The binder covers a patch on a DinB-like domain-containing protein from Bacillales, where short strands run alongside loops and the ends of two helices. The surface mixes hydrophobic side chains with charged and polar ones.

Target sequence: MKNVIDGISYWIYYVPKEIKRMSEIDVSKKPSPTKWSKKEILGHLCDSAIMNIERFIKIQYEKQPYVLPTYNQNEWVAKQNYQDTPIEEILTLFYVLNKQIIAIINNIPDEKRAYLCDIGNNELKTLEWLIQDYYDHMEHHLKKQIFK

Starting binder, a 73-residue minibinder: SLQKEKNKPSIKFFEAQIKRIEPYADELGDEFAKKLVKALKKQKKKAQKGGIITREILNELFELIKEFERRNQ

Backbone model:
Amino acid sequence: MKNVIDGISYWIYYVPKEIKRMSEIDVSKKPSPTKWSKKEILGHLCDSAIMNIERFIKIQYEKQPYVLPTYNQNEWVAKQNYQDTPIEEILTLFYVLNKQIIAIINNIPDEKRAYLCDIGNNELKTLEWLIQDYYDHMEHHLKKQIFK
Amino acid sequence: SLQKEKNKPSIKFFEAQIKRIEPYADELGDEFAKKLVKALKKQKKKAQKGGIITREILNELFELIKEFERRNQ
Repeated sequence: MKNVIDGISYWIYYVPKEIKRMSEIDVSKKPSPTKWSKKEILGHLCDSAIMNIERFIKIQYEKQPYVLPTYNQNEWVAKQNYQDTPIEEILTLFYVLNKQIIAIINNIPDEKRAYLCDIGNNELKTLEWLIQDYYDHMEHHLKKQIFK
Repeated sequence: SLQKEKNKPSIKFFEAQIKRIEPYADELGDEFAKKLVKALKKQKKKAQKGGIITREILNELFELIKEFERRNQ
């Protein structure tokens, strides 16, 4: 889990620094009506952080296995209205939510790293796997869609 | 087998709890811990052999683990 903490810690400083070099037009540009802008992708990472704060906490005290809640990503991005939100507000949200994610991960007792979640269809994963999956998802969007 | 592969997360769960609880059974003579470790080891062996670990068993073991924690706080 140290690799996830180090990775998140890197991105919460790198992302604001590099995004501020981009124009508001550039970060707001949608590649097509059905594809997210950079602002919307960053907002989606905020929504992912919100969902995973809940997941990382609940798996530690709910019945085992913890059945992961799902959510509609497109509806969330739309209802959050990230497209019409100033980029600076989205950057602040990204920073604060991921600082909280780091705090939660740091407080997980070692014996709970192997606590179980059901990711769908009785496919069981550990809390440690879920934390790595959160980071892999963030890294993918940042490297492949925002910072190519 | 496919079921043995599917059981790997459950085996990790059982191993982590055995590691934490077994000293209370072995070193402190805690009878509740002894019973719980025995149950965890039984399910670990079942999982290693490709047996099905039901949600009901996982929930029952988790409730016993919570009781162990309450007794040892």

The binder's first helix faces target Glu111, Ala114 to Leu116, Leu124 and Lys125. Its third helix lies along target Lys63 to Pro65 and reaches Tyr115, Leu116, Asp118 and Asn122. All structures and outcomes here are model predictions rather than experimental results. Each design is built on the best one so far, the current lead, and compared with it. Substituted positions always belong to the binder.

## Design 1: position 10

The first substitution is serine 10 to alanine, in the first helix, where the serine only grazes target Leu116 and Leu124. When it is introduced, predicted binding holds steady, so the starting binder remains the current lead. Alanine grazes the same leucines, suggesting that the hydroxyl contributes little.

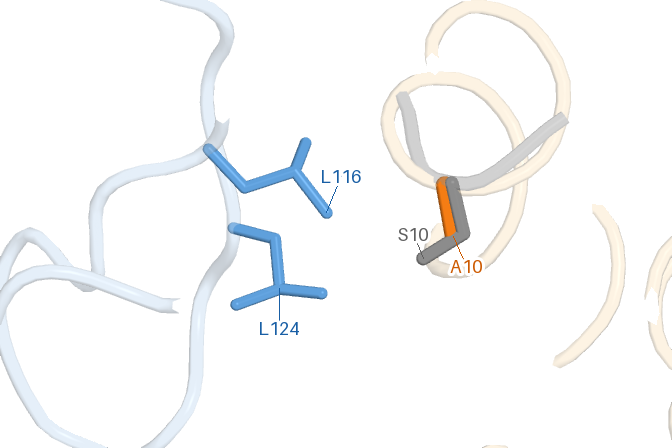
Serine 10 to alanine beside target Leu116 and Leu124, with the old side chain gray, the new one orange and target residues blue. Dashes in these pictures mark polar contacts in a single prediction; some don't hold up in repeat predictions, and the text doesn't count them.

## Design 2: positions 12, 13 and 69

This design combines lysine 12 to glutamine, phenylalanine 13 to valine and glutamate 69 to arginine. Phe13 rests against target Ala114, Tyr115 and Leu116, while Lys12 brushes Ala114 and Thr126, and Glu69 brushes Tyr115. The set appears highly detrimental to predicted binding, and no reliable pose emerges. Losing the large ring is a plausible cause, though it is not isolated here.

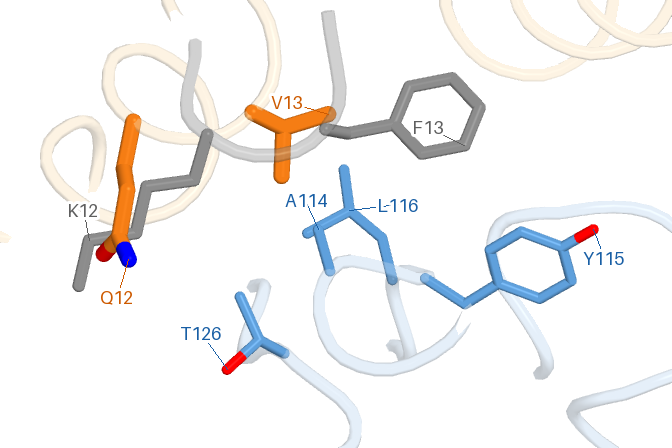
Phenylalanine 13 to valine and lysine 12 to glutamine, with target Ala114, Tyr115, Leu116 and Thr126.

## Design 3: position 10

Serine 10 to methionine puts a longer side chain at that light contact with target Leu116 and Leu124. The predicted verdict is essentially no change, and the current lead stays. Methionine does settle against both leucines, so there seems to be room, but extra contact need not bring a gain.

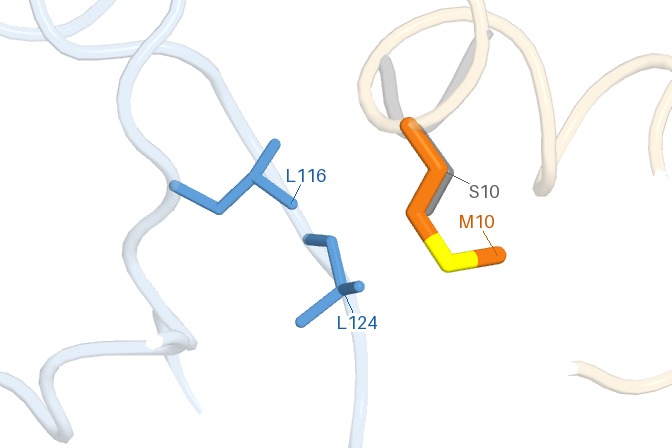
Serine 10 to methionine, with target Leu116 and Leu124.

## Design 4: positions 9 and 59

Here proline 9 to serine accompanies asparagine 59 to serine. Pro9 sits against target Leu124 and Lys125. Asn59, in the third helix, touches target Lys63 and hydrogen-bonds to the Gln64 backbone. With both introduced, predicted binding declines.

Ser9 keeps Lys125 and trades packing on Leu124 for a hydrogen bond to its backbone. Ser59 keeps Lys63 but loses the Gln64 bond, and binder Lys12 gains contact with target Thr126. The new interactions seem not to repay the losses, and either substitution could be responsible.

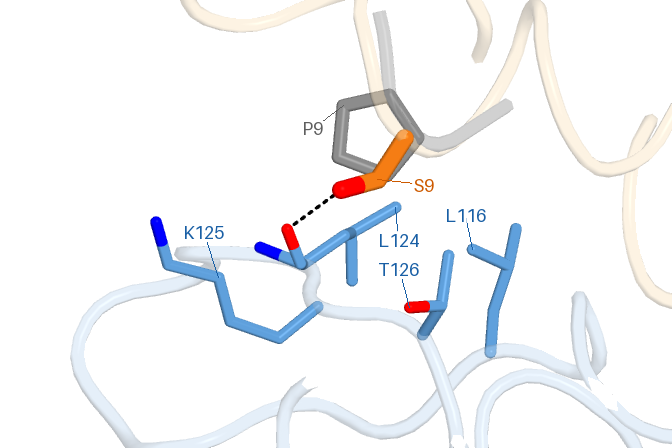
Proline 9 to serine, with target Leu116, Leu124, Lys125 and Thr126.

## Design 5: position 62

Phenylalanine 62 to leucine replaces a third-helix ring that lies against target Lys63, Gln64 and Tyr115. The substitution appears very damaging to predicted binding.

Leucine retains only Gln64. Although binder Lys12 picks up target Thr126, Phe13 loses Ala114 and Tyr115, and Gln17 loses its bond to the Glu111 backbone. The ring probably helps seat both helices by spanning from the target loop to Tyr115, which a shorter, branched side chain fails to do.

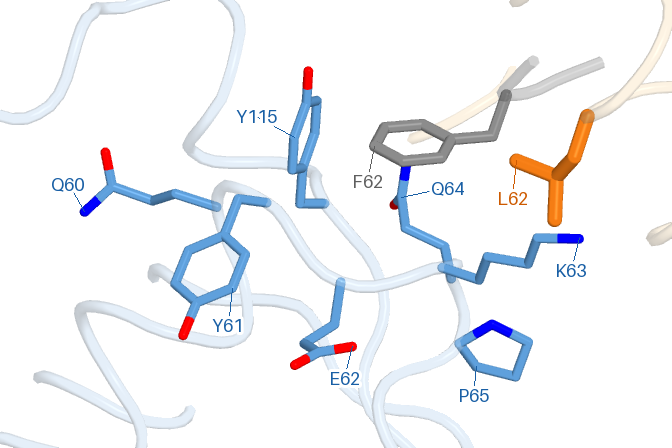
Phenylalanine 62 to leucine, with target Gln60 through Pro65 and Tyr115.

## Design 6: positions 17 and 59

Glutamine 17 to phenylalanine is paired with asparagine 59 to glutamine. Gln17, in the first helix, hydrogen-bonds to the backbone of target Glu111, while Asn59 bonds to that of Gln64 and touches Lys63. The predicted verdict is severe impairment.

The binder shifts. Phe17 leans on target Glu111 and Tyr115, Gln59 merely skims Gln64 and Pro65, and both backbone bonds disappear. Binder Phe13 also loses Ala114, and Leu58 loses Pro65. Those bonds may help fix the binder's position, but the two effects cannot be separated.

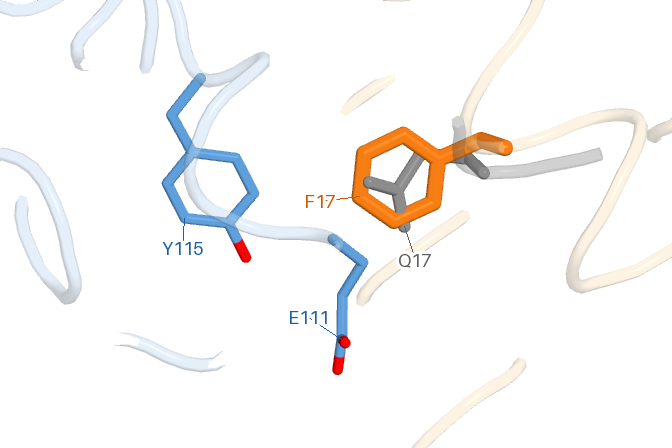
Glutamine 17 to phenylalanine, with target Glu111 and Tyr115.

## Design 7: position 17

Glutamine 17 to tryptophan alters only the residue bonded to target Glu111. When it enters the current lead, predicted binding falls sharply and the binder has no dependable placement. This site likely prefers a slender polar side chain, whose amide can reach the backbone, to a bulky ring.

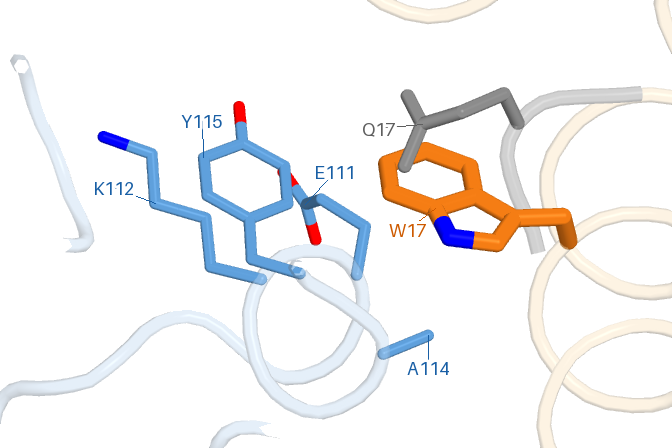
Glutamine 17 to tryptophan, with target Glu111, Lys112, Ala114 and Tyr115.

## Design 8: positions 6, 62 and 69

The substitutions are lysine 6 to arginine, phenylalanine 62 to tyrosine and glutamate 69 to aspartate. Lys6 has no stable target contact, Phe62 lies against target Lys63, Gln64 and Tyr115, and Glu69 brushes Tyr115. Together they appear beneficial to predicted binding, and all three carry forward.

Arg6 hydrogen-bonds to the backbone of target Asn121. Tyr62 preserves the ring's packing and adds a bond to the Gln60 backbone, while Asp69 makes no lasting contact. Adding hydrogen bonds without sacrificing packing could explain the gain, though no single substitution can claim it.

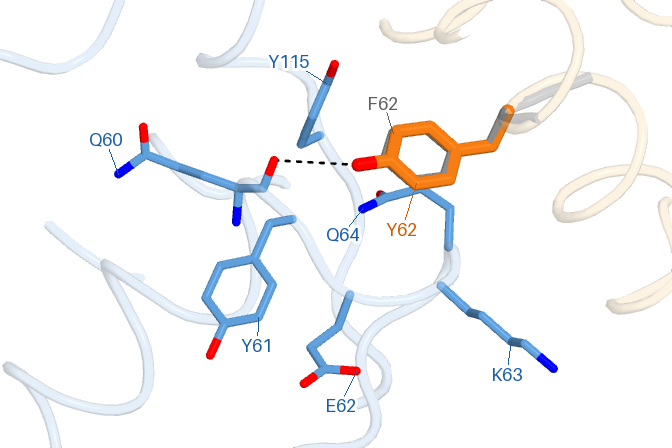
Phenylalanine 62 to tyrosine, with target Gln60 through Gln64 and Tyr115.

## Design 9: positions 13, 17 and 55

This design makes phenylalanine 13 to leucine, glutamine 17 to methionine and arginine 55 to glutamine. Phe13 covers target Ala114 to Leu116, and Gln17 bonds to Glu111. Arg55, in the third helix, rests on target Pro65 and forms a salt bridge with Asp118. The predicted verdict is a large loss, without a trustworthy pose. Removing a ring, a polar group and a positive charge together leaves the individual costs unknown.

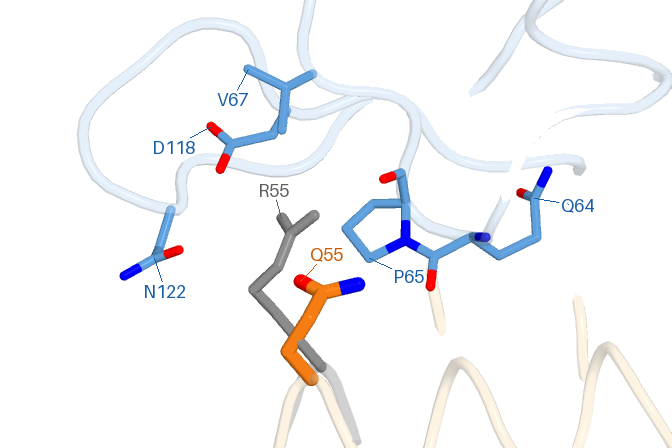
Arginine 55 to glutamine, laid onto the earlier design's pose, with target Gln64, Pro65, Val67, Asp118 and Asn122.

## Design 10: position 9

Proline 9 to alanine changes the residue against target Leu124 and Lys125. Once it is introduced, predicted binding declines. Alanine keeps both contacts, yet the distant bond from binder Tyr62 to target Gln60 disappears. Proline's rigid ring may help set the first helix's geometry, something the local contacts would not reveal.

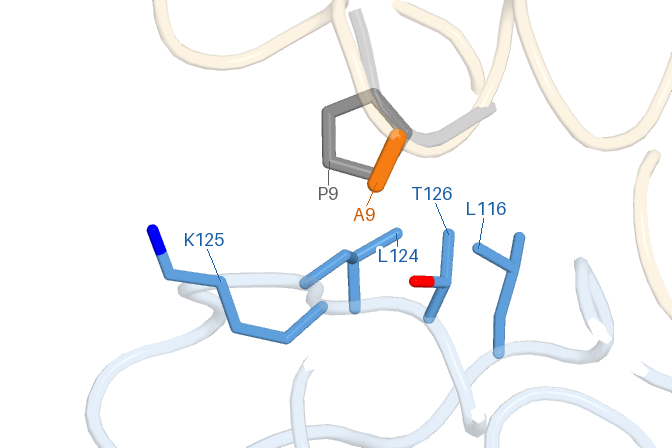
Proline 9 to alanine, with target Leu116, Leu124, Lys125 and Thr126.

## Design 11: positions 20 and 21

Arginine 20 to tyrosine comes with isoleucine 21 to valine, both in the first helix. Arg20 lies against target Glu111, and Ile21 has no regular target contact. The pair appears favorable for predicted binding and joins the current lead.

Tyr20 also lies against Glu111, so a positive charge seems unnecessary there, and Val21 stays off the interface. Binder Tyr62 gains packing and a backbone hydrogen bond with target Tyr61, while Arg6 loses its Asn121 bond. A subtle reseating may be involved, attributable to either substitution.

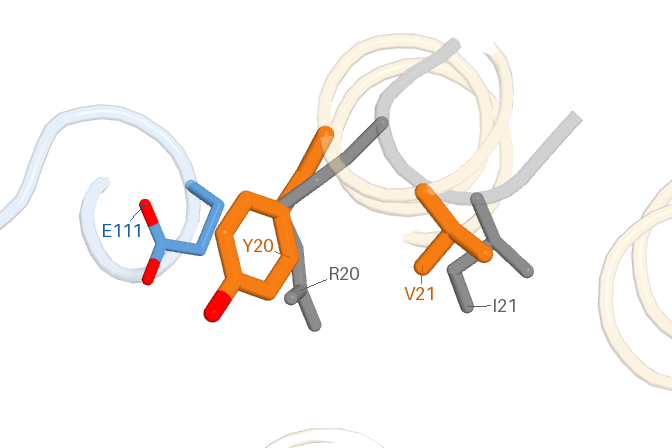
Arginine 20 to tyrosine and isoleucine 21 to valine, with target Glu111.

## Design 12: positions 13, 17 and 62

Next are phenylalanine 13 to leucine, glutamine 17 to leucine and tyrosine 62 to asparagine. Phe13 covers target Ala114 to Leu116, and Gln17 bonds to Glu111. Tyr62 bonds to the target's Gln60 and Tyr61 backbones and contacts Tyr61, Lys63, Gln64 and Tyr115. The predicted verdict is impairment.

Leu13 keeps the phenylalanine's partners, and Leu17 touches Glu111 without a hydrogen bond. Asn62 only skims target Glu62, Gln64 and Tyr115. The lost bonds and thinner packing at 62 are likely contributors.

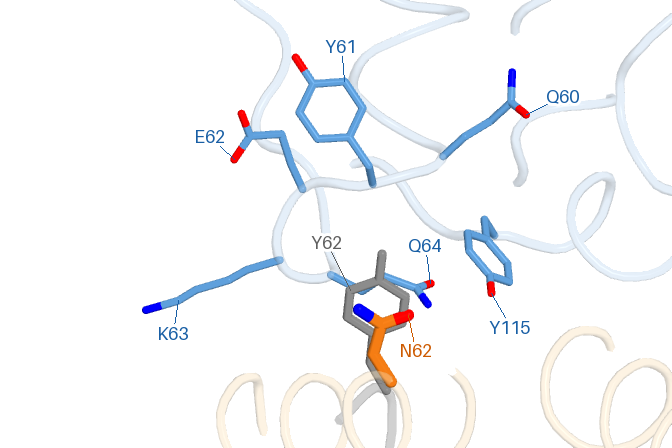
Tyrosine 62 to asparagine, with target Gln60 through Gln64 and Tyr115.

## Design 13: positions 9 and 62

Proline 9 to leucine is combined with tyrosine 62 to arginine. Pro9 meets target Leu124 and Lys125, and Tyr62 spans from the Gln60 to Gln64 stretch to Tyr115. With these in place, predicted binding drops steeply and the pose becomes uncertain. Both positions have already proved sensitive, and a flexible, charged arginine may be a poor replacement for a ring beside target Lys63.

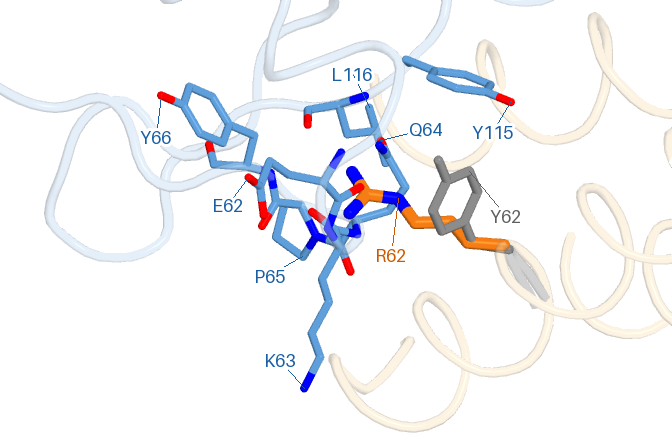
Tyrosine 62 to arginine, laid onto the earlier design's pose, with target Glu62 through Tyr66, Tyr115 and Leu116.

## Design 14: position 13

Phenylalanine 13 to isoleucine changes only the residue covering target Ala114, Tyr115 and Leu116. It appears strongly detrimental to predicted binding, leaving no credible pose. Hydrophobicity alone is evidently insufficient. Shape probably matters, since isoleucine, like valine, branches close to the backbone, whereas leucine branches farther out and keeps these contacts in design 12.

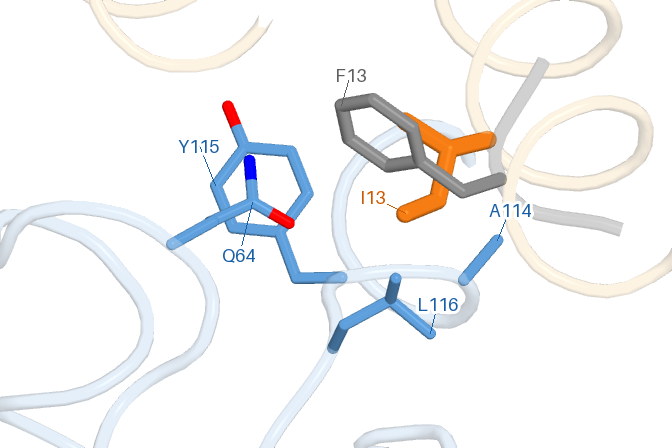
Phenylalanine 13 to isoleucine, with target Gln64, Ala114, Tyr115 and Leu116.

## Design 15: position 58

Leucine 58 to lysine replaces a third-helix residue resting on target Leu116. The predicted verdict is major impairment. Lysine still contacts Leu116 and also reaches Leu124, but it brings a charge among hydrophobic side chains. The cost of shedding water from that charge probably outweighs the added contact.

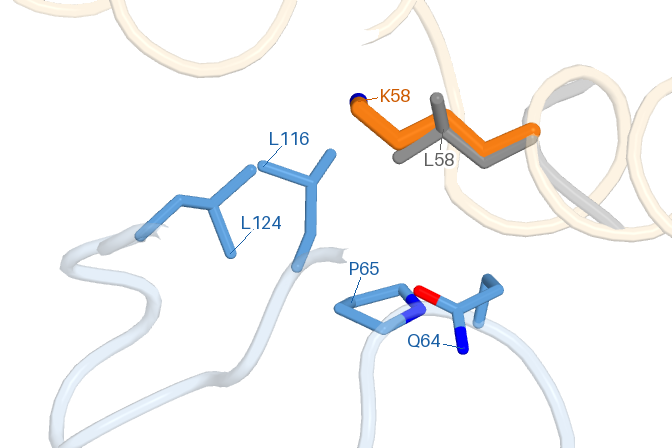
Leucine 58 to lysine, with target Gln64, Pro65, Leu116 and Leu124.

## Design 16: position 10

Serine 10 to alanine returns, with the serine still grazing target Leu116 and Leu124. When it enters the current lead, predicted binding improves, and it is kept.

Alanine brushes only Leu116. Binder Leu58 regains target Pro65, while Tyr62 loses its packing on Tyr61. These contacts do not clearly explain the gain. Alanine's preference for helices may help, but its neutral showing in design 1 suggests that any benefit depends on the surrounding sequence.

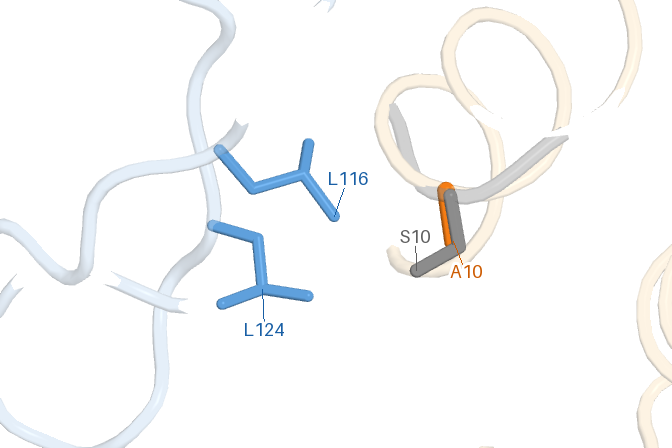
Serine 10 to alanine, with target Leu116 and Leu124.

## Design 17: positions 20, 62 and 65

This design brings tyrosine 20 to serine, tyrosine 62 to leucine and isoleucine 65 to glutamine. Tyr20 rests on target Glu111, and Ile65 brushes Tyr115. Tyr62 bonds to the target's Tyr61 backbone and contacts Glu62 to Gln64 and Tyr115. The combination appears very harmful to predicted binding.

Ser20 hardly reaches Glu111, Leu62 retains only Tyr115, and Gln65 has no consistent contact. Binder Arg55 loses its Asp118 salt bridge and Asn122 hydrogen bond, and Leu58 loses Pro65. As in design 5, leucine at 62 accompanies wider disruption, although the other substitutions may contribute.

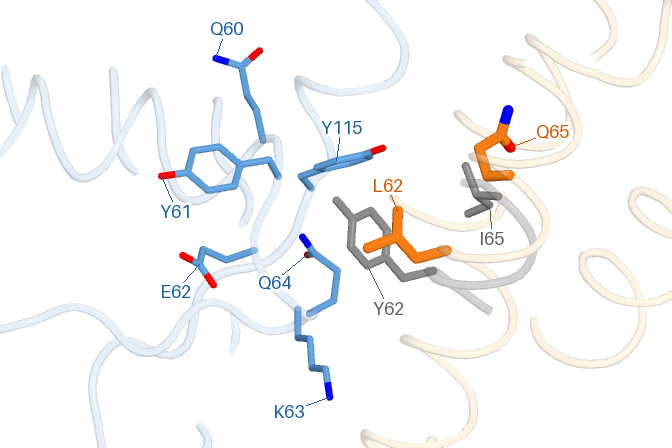
Tyrosine 62 to leucine and isoleucine 65 to glutamine, with target Gln60 through Gln64 and Tyr115.

## Design 18: positions 13, 59 and 65

The substitutions are phenylalanine 13 to tyrosine, asparagine 59 to proline and isoleucine 65 to methionine. Phe13 covers target Ala114 to Leu116, Asn59 touches Lys63 and bonds to Gln64, and Ile65 brushes Tyr115. The predicted verdict is a steep decline.

Tyr13 keeps the same partners, Pro59 touches Lys63 and Gln64 without the bond, and Met65 makes no stable contact. Binder Leu58 gains target Gln64, and Tyr62 regains packing on Tyr61. Proline could distort the third helix, and the added hydroxyl at 13 could be poorly accommodated, but neither is tested alone.

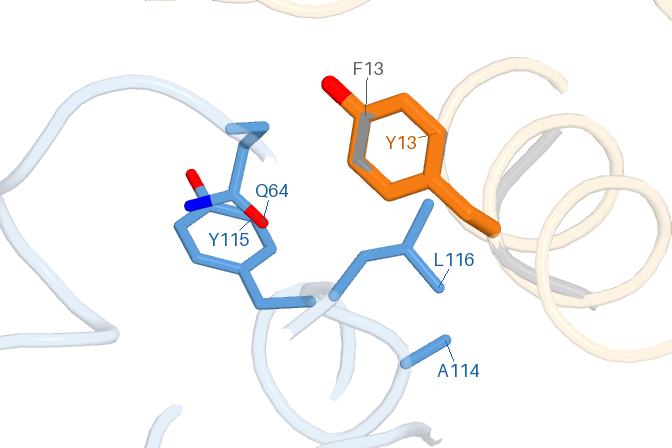
Phenylalanine 13 to tyrosine, with target Gln64, Ala114, Tyr115 and Leu116.

## What this target wants

The best binder overall is design 16, predicted to bind far better than the start, with a confidently modelled interface. It carries Arg6, Ala10, Tyr20, Val21, Tyr62 and Asp69.

Final sequence: SLQKERNKPAIKFFEAQIKYVEPYADELGDEFAKKLVKALKKQKKKAQKGGIITREILNELYELIKEFDRRNQ

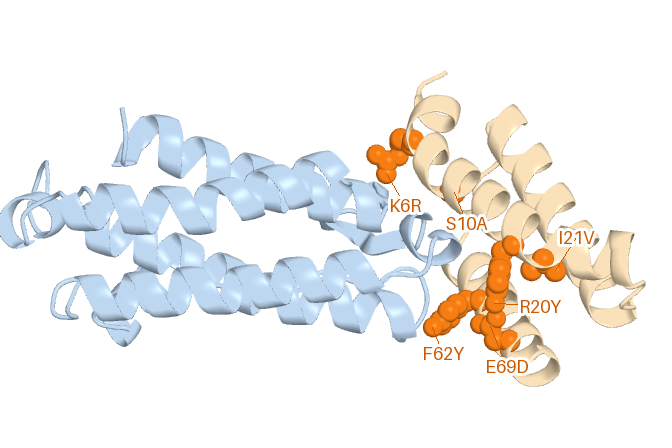
The final complex, with the target pale blue, the binder pale orange and side chains that differ from the start as orange spheres.

The predictions favor a core of binder Phe13 over target Ala114 to Leu116, hydrophobic Leu58 against Pro65 and Leu116, and an aromatic ring at 62 between the target loop and Tyr115. Tyrosine there can also bond to the target backbone. Pro9 is preferred against target Leu124 and Lys125.

Around that core, the favored design uses polar side chains to reach the target backbone: Gln17 to Glu111, Asn59 to Gln64, and Arg6 to Asn121 and Asn122. Binder Arg55 pairs with target Asp118, and Tyr20 rests on Glu111. Of these, only position 17 is tested alone, so the others are less certain. Position 10 is tolerant, with alanine favored in the later background.

The predictions argue against losing the ring at 13 or 62, replacing Pro9, putting a bulky aromatic at 17, or introducing a positive charge at 58.